User: The target is a bacterial TNase-like domain-containing protein: MQTGVVEAVLDGETFRLNTGETVRLAEVDVPEVGSPAYAQAFEKLKQLVEGKAILYDQRTIDGYGQIVADVWVNSLYINNEMHRFISLL

The starting antibody Fv, numbered sequentially along each chain (H: and L:), is: VH: EVQLLESGGGLVQPGGSLRLSCAASGFTFSLYIMNWVRQAPGKGLEWVSSIMPDGGTTYYADSLKGRFTISRDNSKNTLYLQMNSLRAEDTAVYYCAREQNYGLDIWGQGTLVTVSS VL: QSVLTQPPSASGTPGQRVTISCTGTSSNIGAYGRFSWYQQLPGTAPKLLIYGNSKRPSGVPNRFSGSKSGTSASLAISGLRSEDFADYYCGTEGSRDKPMVFGGGTRLEIK

Computed backbone of the complex, before any changes:
Amino acid sequence: MQTGVVEAVLDGETFRLNTGETVRLAEVDVPEVGSPAYAQAFEKLKQLVEGKAILYDQRTIDGYGQIVADVWVNSLYINNEMHRFISLL
Amino acid sequence: EVQLLESGGGLVQPGGSLRLSCAASGFTFSLYIMNWVRQAPGKGLEWVSSIMPDGGTTYYADSLKGRFTISRDNSKNTLYLQMNSLRAEDTAVYYCAREQNYGLDIWGQGTLVTVSS
Amino acid sequence: QSVLTQPPSASGTPGQRVTISCTGTSSNIGAYGRFSWYQQLPGTAPKLLIYGNSKRPSGVPNRFSGSKSGTSASLAISGLRSEDFADYYCGTEGSRDKPMVFGGGTRLEIK
């Protein structure tokens, strides 16, 4: 388990830490780029994590050099929140 | 209509250079990861390079050994591949491809690069 | 030196079902790679058939289906037609800093 501060959300599954590293939410599939649902997923993740301290558990590093992780803000499991939100779009 | 159109291929001697261009239309180019993929005559697809939407991060196949440079100009909706120190094994059709959700959903028609003396 | 292994050829008869395998290993494939499949008709550019392991782009018939098991994927084509004669490639995320890797391709013949 590691901690970090979210500097910027990049899309509905991806954000950058203030260390410069990029985190990708495990088990989250974002909607098609350019769709209204893509924009909604982006805004939701921004609401949940941007500017906040997070706890994350790295599963692996992907082909883009991103940290694939499970992510919490306080006791809220962000991966599941995003998966559930996207499934309702 | 969403389109990608490659240009700049041709015949070049070993050690030479070429710059490929890919003109994009019909979509917001700056939102997408873009890729170059090549295919040698009679062979399979080989990923060459990728570039992130803002142009700030680039990726290359190991086989290129630092000889190629991918870039983009989002104000012109254009992707580029600068190819230097060309070798016979670089002979291929070079495709420009748009990436959508980890799949290459739009491809150009390709441009042929032939490296021969 | 294919990172993803595909059979070099496959065949089927009109109306039947064929599957094409794509086998990777954990050492060559990112643990969270999502598989895609491409059809290349003779003399043409590749066309996306499947992304995200099993999703079809708009305009791709539902007789094309994809699945993933571990680091391996399968493309199934049902109701084979003569126009399905093509080369088929799988692709996925590679190891660190290699966003895309392709299989060696499978030539599908319709007999």

Model: Every structure, gain, loss and neutral effect here is a computational estimate, not a measurement.

User: True or false: in the first trial, L:Lys98Ser boosts affinity.

Model: False; predicted affinity goes down. This CDR-L3 lysine makes a backbone-to-backbone hydrogen bond with target Gly63. Serine could too, but the variant cannot be placed reliably, so the contacts leave the loss unexplained.

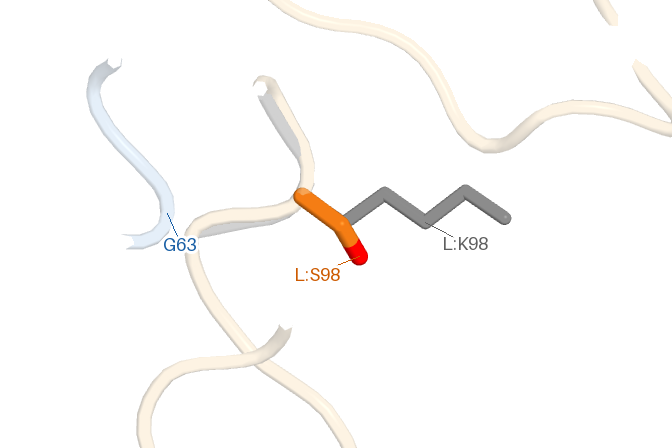
L:Lys98Ser beside target Gly63, with the old side chain gray, the new one orange and target residues blue. In every panel, a dashed line is a polar contact in that particular model; a bond that most other predictions lack is treated as absent in the text.

User: Does L:Tyr32Arg + L:Glu93Val give stronger binding than the parent?

Model: No, modelled binding weakens. In CDR-L1, L:Tyr32 rests against target Ala26, Arg59, Thr60 and Val68, while L:Glu93 in CDR-L3 salt-bridges target Arg24. The variant's pose is uncertain, but extra positive charge near two arginines may be unfavorable.

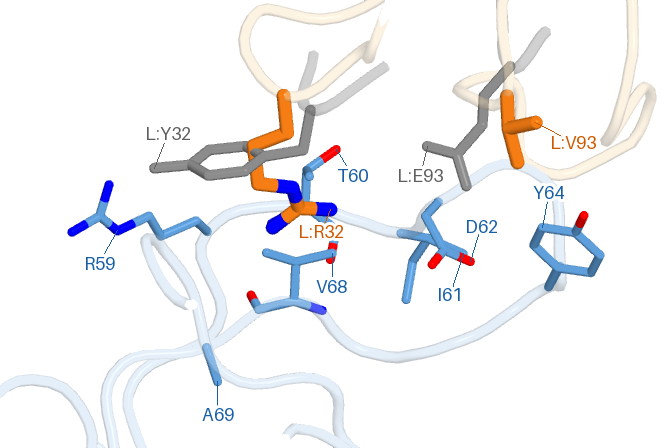
L:Tyr32Arg + L:Glu93Val overlaid on the parent's pose, near target Arg59, Thr60, Asp62 and Tyr64.

User: Explain what L:Pro99Thr does to binding.

Model: It is predicted to impair binding severely. The CDR-L3 proline lies against target Tyr64, and no dependable pose emerges with threonine. The rigid ring probably supplies both packing and loop shape.

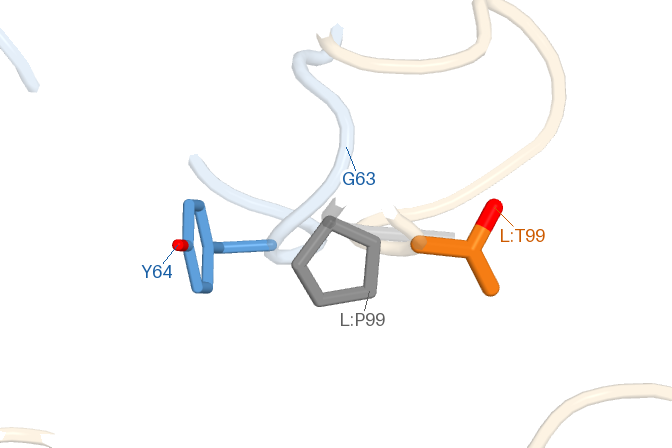
L:Pro99Thr overlaid on the parent's pose, near target Gly63 and Tyr64.

User: Can you tell me whether H:Gln100Tyr damages the interface?

Model: Yes, binding is expected to suffer. The CDR-H3 glutamine fits against target Glu32 and Val33 and hydrogen-bonds to the latter's backbone. Tyrosine may be too bulky for this, though its placement is unresolved.

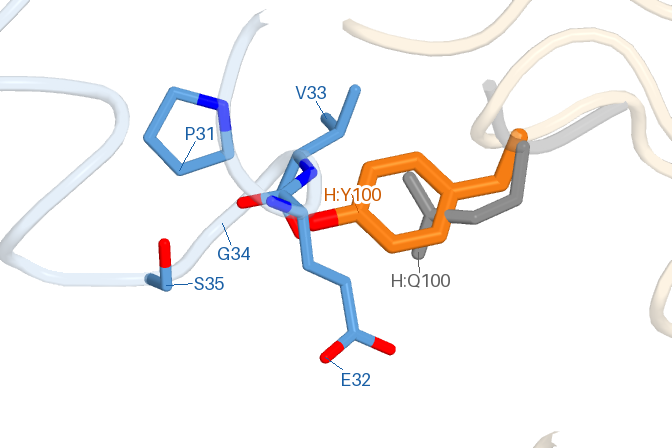
H:Gln100Tyr overlaid on the parent's pose, along target Pro31 through Ser35.

User: What is the net effect of H:Ile33Met + H:Tyr59Asn?

Model: A large net loss in predicted binding. H:Ile33 in CDR-H1 and H:Tyr59 in CDR-H2 both press against target Tyr64, and H:Tyr59 hydrogen-bonds to its backbone. The variant has no trustworthy pose. It plausibly disrupts the pocket around that ring, but neither mutation can be blamed individually.

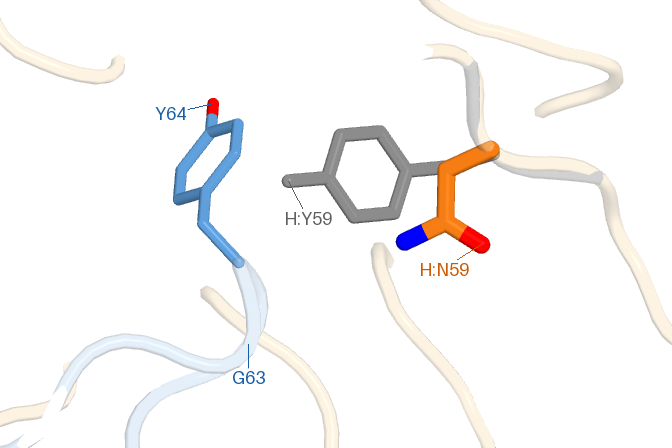
H:Tyr59Asn overlaid on the parent's pose, near target Gly63 and Tyr64.

User: Does H:Tyr102Arg + L:Ser95Leu bring about stronger binding?

Model: Yes, stronger binding is predicted, and this becomes the parent. In CDR-H3, H:Tyr102 hydrogen-bonds to target Arg24 and contacts Tyr64. Arginine keeps the Tyr64 contact, salt-bridges target Asp62 and hydrogen-bonds to Gln66, which may outweigh repulsion from Arg24. In CDR-L3, both serine and leucine only graze target Gly63, and L:Glu93 loses its packing against target Tyr64.

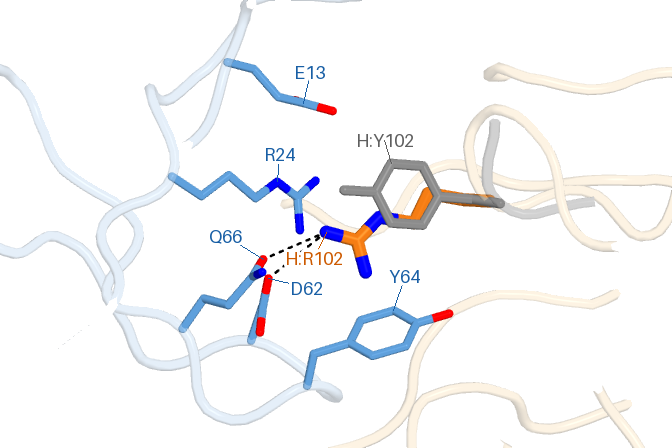
H:Tyr102Arg among target Arg24, Asp62, Tyr64 and Gln66.

User: Explain how H:Leu31Phe + L:Leu95Tyr affects binding.

Model: It impairs computed binding. H:Leu31 in CDR-H1 leans on target Val33, whereas phenylalanine finds no lasting contact. L:Tyr95 merely brushes target Thr60 through Gly63, and L:Tyr32 loses its hydrogen bond to target Arg59. The rings seem to add bulk without useful packing.

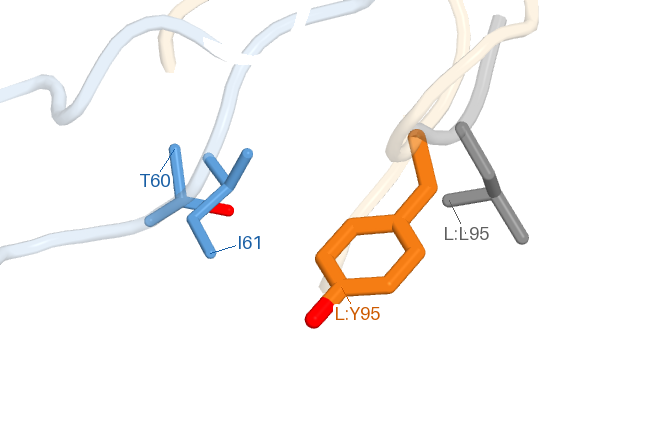
L:Leu95Tyr beside target Thr60 and Ile61.

User: Could you say whether H:Met52Leu harms the interface?

Model: Yes, predicted binding suffers. Both side chains at this CDR-H2 position touch target Tyr64, but L:Arg96 loses contact with target Ile61. Flexible methionine may fit better, though the local contacts do not establish why.

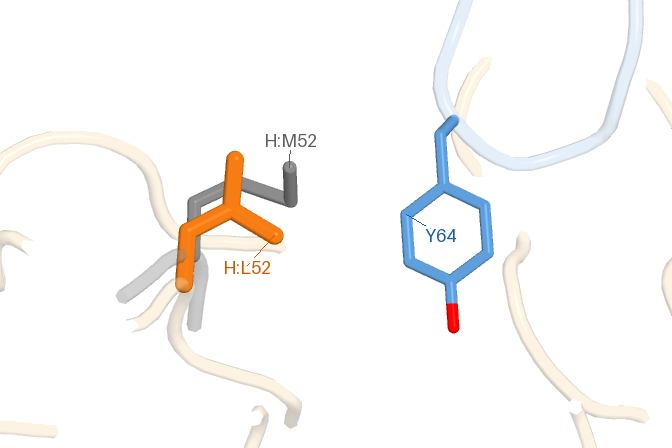
H:Met52Leu beside target Tyr64.

User: What is the net effect of the reversion H:Arg102Tyr?

Model: A large net loss in modelled binding. Arginine's links to target Asp62 and Gln66 are removed, and no reliable pose remains. Since L:Leu95 is still present, this points to arginine as the source of the earlier gain.

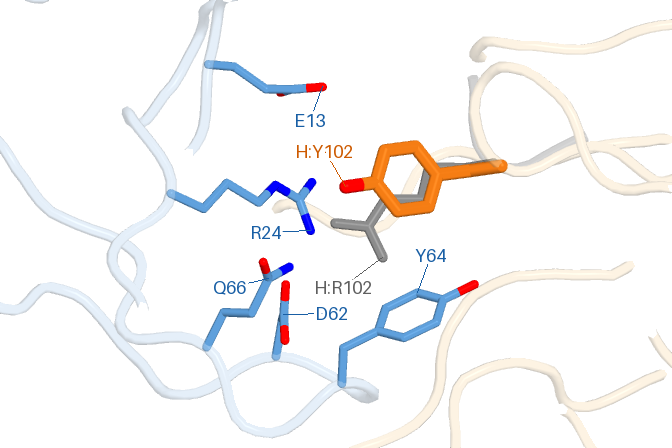
H:Arg102Tyr among target Arg24, Asp62, Tyr64 and Gln66.

User: True or false: H:Asn101Arg + L:Tyr32Asp raises affinity.

Model: True, predicted affinity goes up, and both mutations carry forward. In CDR-H3, asparagine's hydrogen bond to the target Val30 backbone gives way to arginine packing against Glu32. L:Asp32 trades tyrosine's contacts with target Arg59, Thr60 and Val68 for a salt bridge to Arg24. L:Arg34 and L:Glu93 lose their salt bridges, yet charge matching may improve overall. Neither mutation's share is isolated.

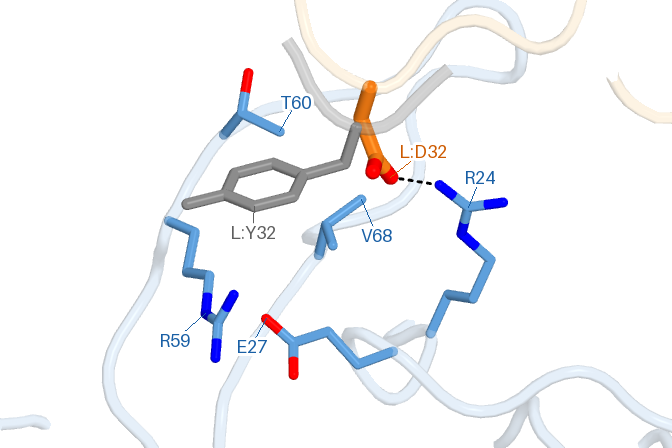
L:Tyr32Asp among target Arg24, Arg59, Thr60 and Val68.

User: Does H:Tyr32Phe + L:Tyr51Phe bind more strongly than this parent?

Model: No; computed binding roughly matches the parent, which stays. H:Phe32 in CDR-H1 still sits against target Val33 but cannot hydrogen-bond to its backbone, and framework L:Phe51 loses the hydrogen bond to target Glu32. Salt bridges return from L:Arg34 to target Asp29 and from L:Glu93 to target Arg24, perhaps compensating.

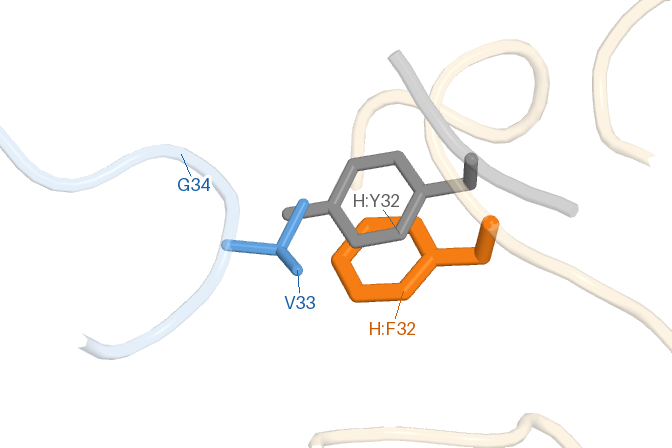
H:Tyr32Phe beside target Val33 and Gly34.

User: Explain what H:Tyr32Asp + L:Tyr51Phe does.

Model: It sharply impairs predicted binding. Aspartate scarcely reaches target Val33, and H:Gln100 loses its packing against target Glu32. Only H:32 differs from the previous trial, suggesting that this nonpolar patch needs the ring's cover and tolerates a short, charged group poorly.

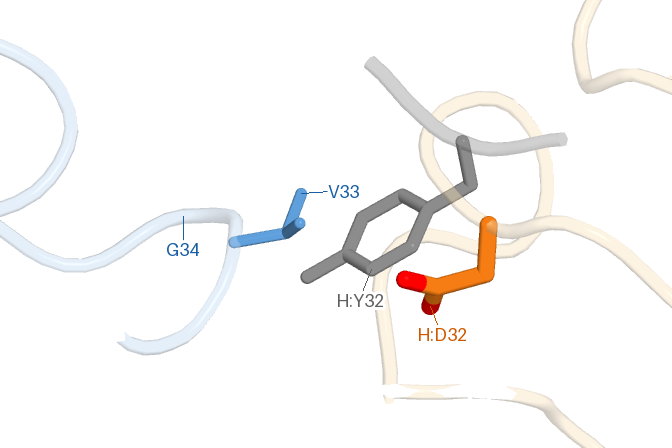
H:Tyr32Asp beside target Val33 and Gly34.

User: Can you tell me whether H:Arg102Tyr damages the current parent's interface?

Model: No, binding is expected to hold about level, and the parent keeps arginine. Tyrosine exchanges the contacts with target Asp62, Tyr64 and Gln66 for a hydrogen bond to Glu13. Meanwhile H:Arg101 gains a salt bridge to target Asp11, and L:Asp32 meets target Val68. These newer residues may cushion a mutation that is costly in the earlier background.

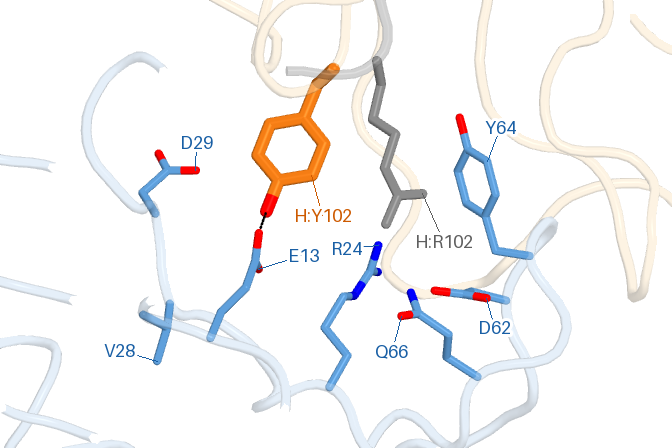
H:Arg102Tyr among target Glu13, Arg24, Asp62, Tyr64 and Gln66.

User: What is the net effect of L:Lys98Val?

Model: A net gain in predicted binding, making this the parent. The backbone hydrogen bond to target Gly63 persists, L:Arg96 regains target Ile61, and L:Arg34 bonds to the target Val28 backbone. Beta-branched valine may steady the loop in a way serine does not, although those two trials have different parents.

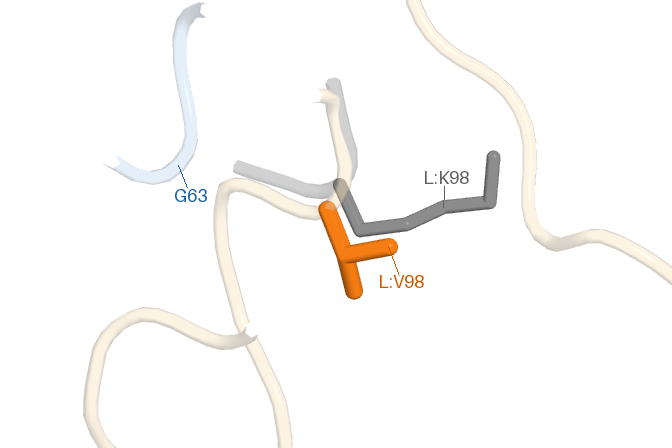
L:Lys98Val beside target Gly63.

User: True or false: H:Arg101Leu boosts affinity.

Model: False; predicted affinity falls steeply. In this parent, arginine salt-bridges target Glu13 and lies along Val30 and Glu32. The leucine variant cannot be positioned with confidence, and a nonpolar side chain probably suits this acidic patch poorly.

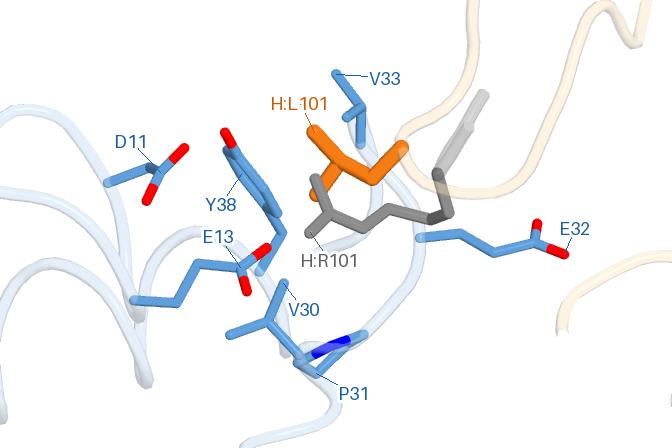
H:Arg101Leu overlaid on the parent's pose, near target Asp11, Glu13, Val30 and Glu32.

User: Which design is best overall?

Model: The one carrying H:Asn101Arg + H:Tyr102Arg + L:Tyr32Asp + L:Ser95Leu + L:Lys98Val. It is predicted to bind far better than the start, with moderate confidence in its interface: VH: EVQLLESGGGLVQPGGSLRLSCAASGFTFSLYIMNWVRQAPGKGLEWVSSIMPDGGTTYYADSLKGRFTISRDNSKNTLYLQMNSLRAEDTAVYYCAREQRRGLDIWGQGTLVTVSS VL: QSVLTQPPSASGTPGQRVTISCTGTSSNIGADGRFSWYQQLPGTAPKLLIYGNSKRPSGVPNRFSGSKSGTSASLAISGLRSEDFADYYCGTEGLRDVPMVFGGGTRLEIK

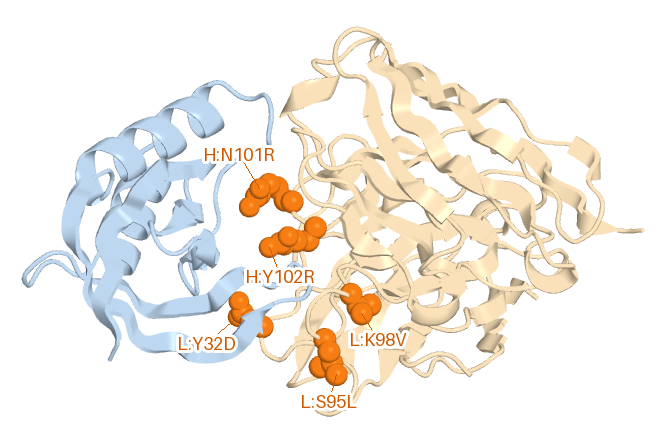
The final complex, with the target pale blue, the binder pale orange and mutated side chains as orange spheres.

User: What does this target want from a binder?

Model: The predictions favor enclosing target Tyr64 with H:Ile33, H:Met52, H:Tyr59 and L:Pro99, plus a hydrogen bond from H:Glu99. They favor an aromatic ring at H:32 and glutamine at H:100 against target Val33, and valine at L:98, where the backbone meets target Gly63.

They also favor matched charges: H:Arg101 by target Glu13, L:Asp32 by target Arg24, and H:Arg102 by target Asp62, although tyrosine can serve at H:102 once the other two are present. They argue against disturbing the pocket around target Tyr64, adding positive charge around L:32 and L:93, or placing aspartate at H:32, tyrosine at H:100, leucine at H:101 or serine at L:98.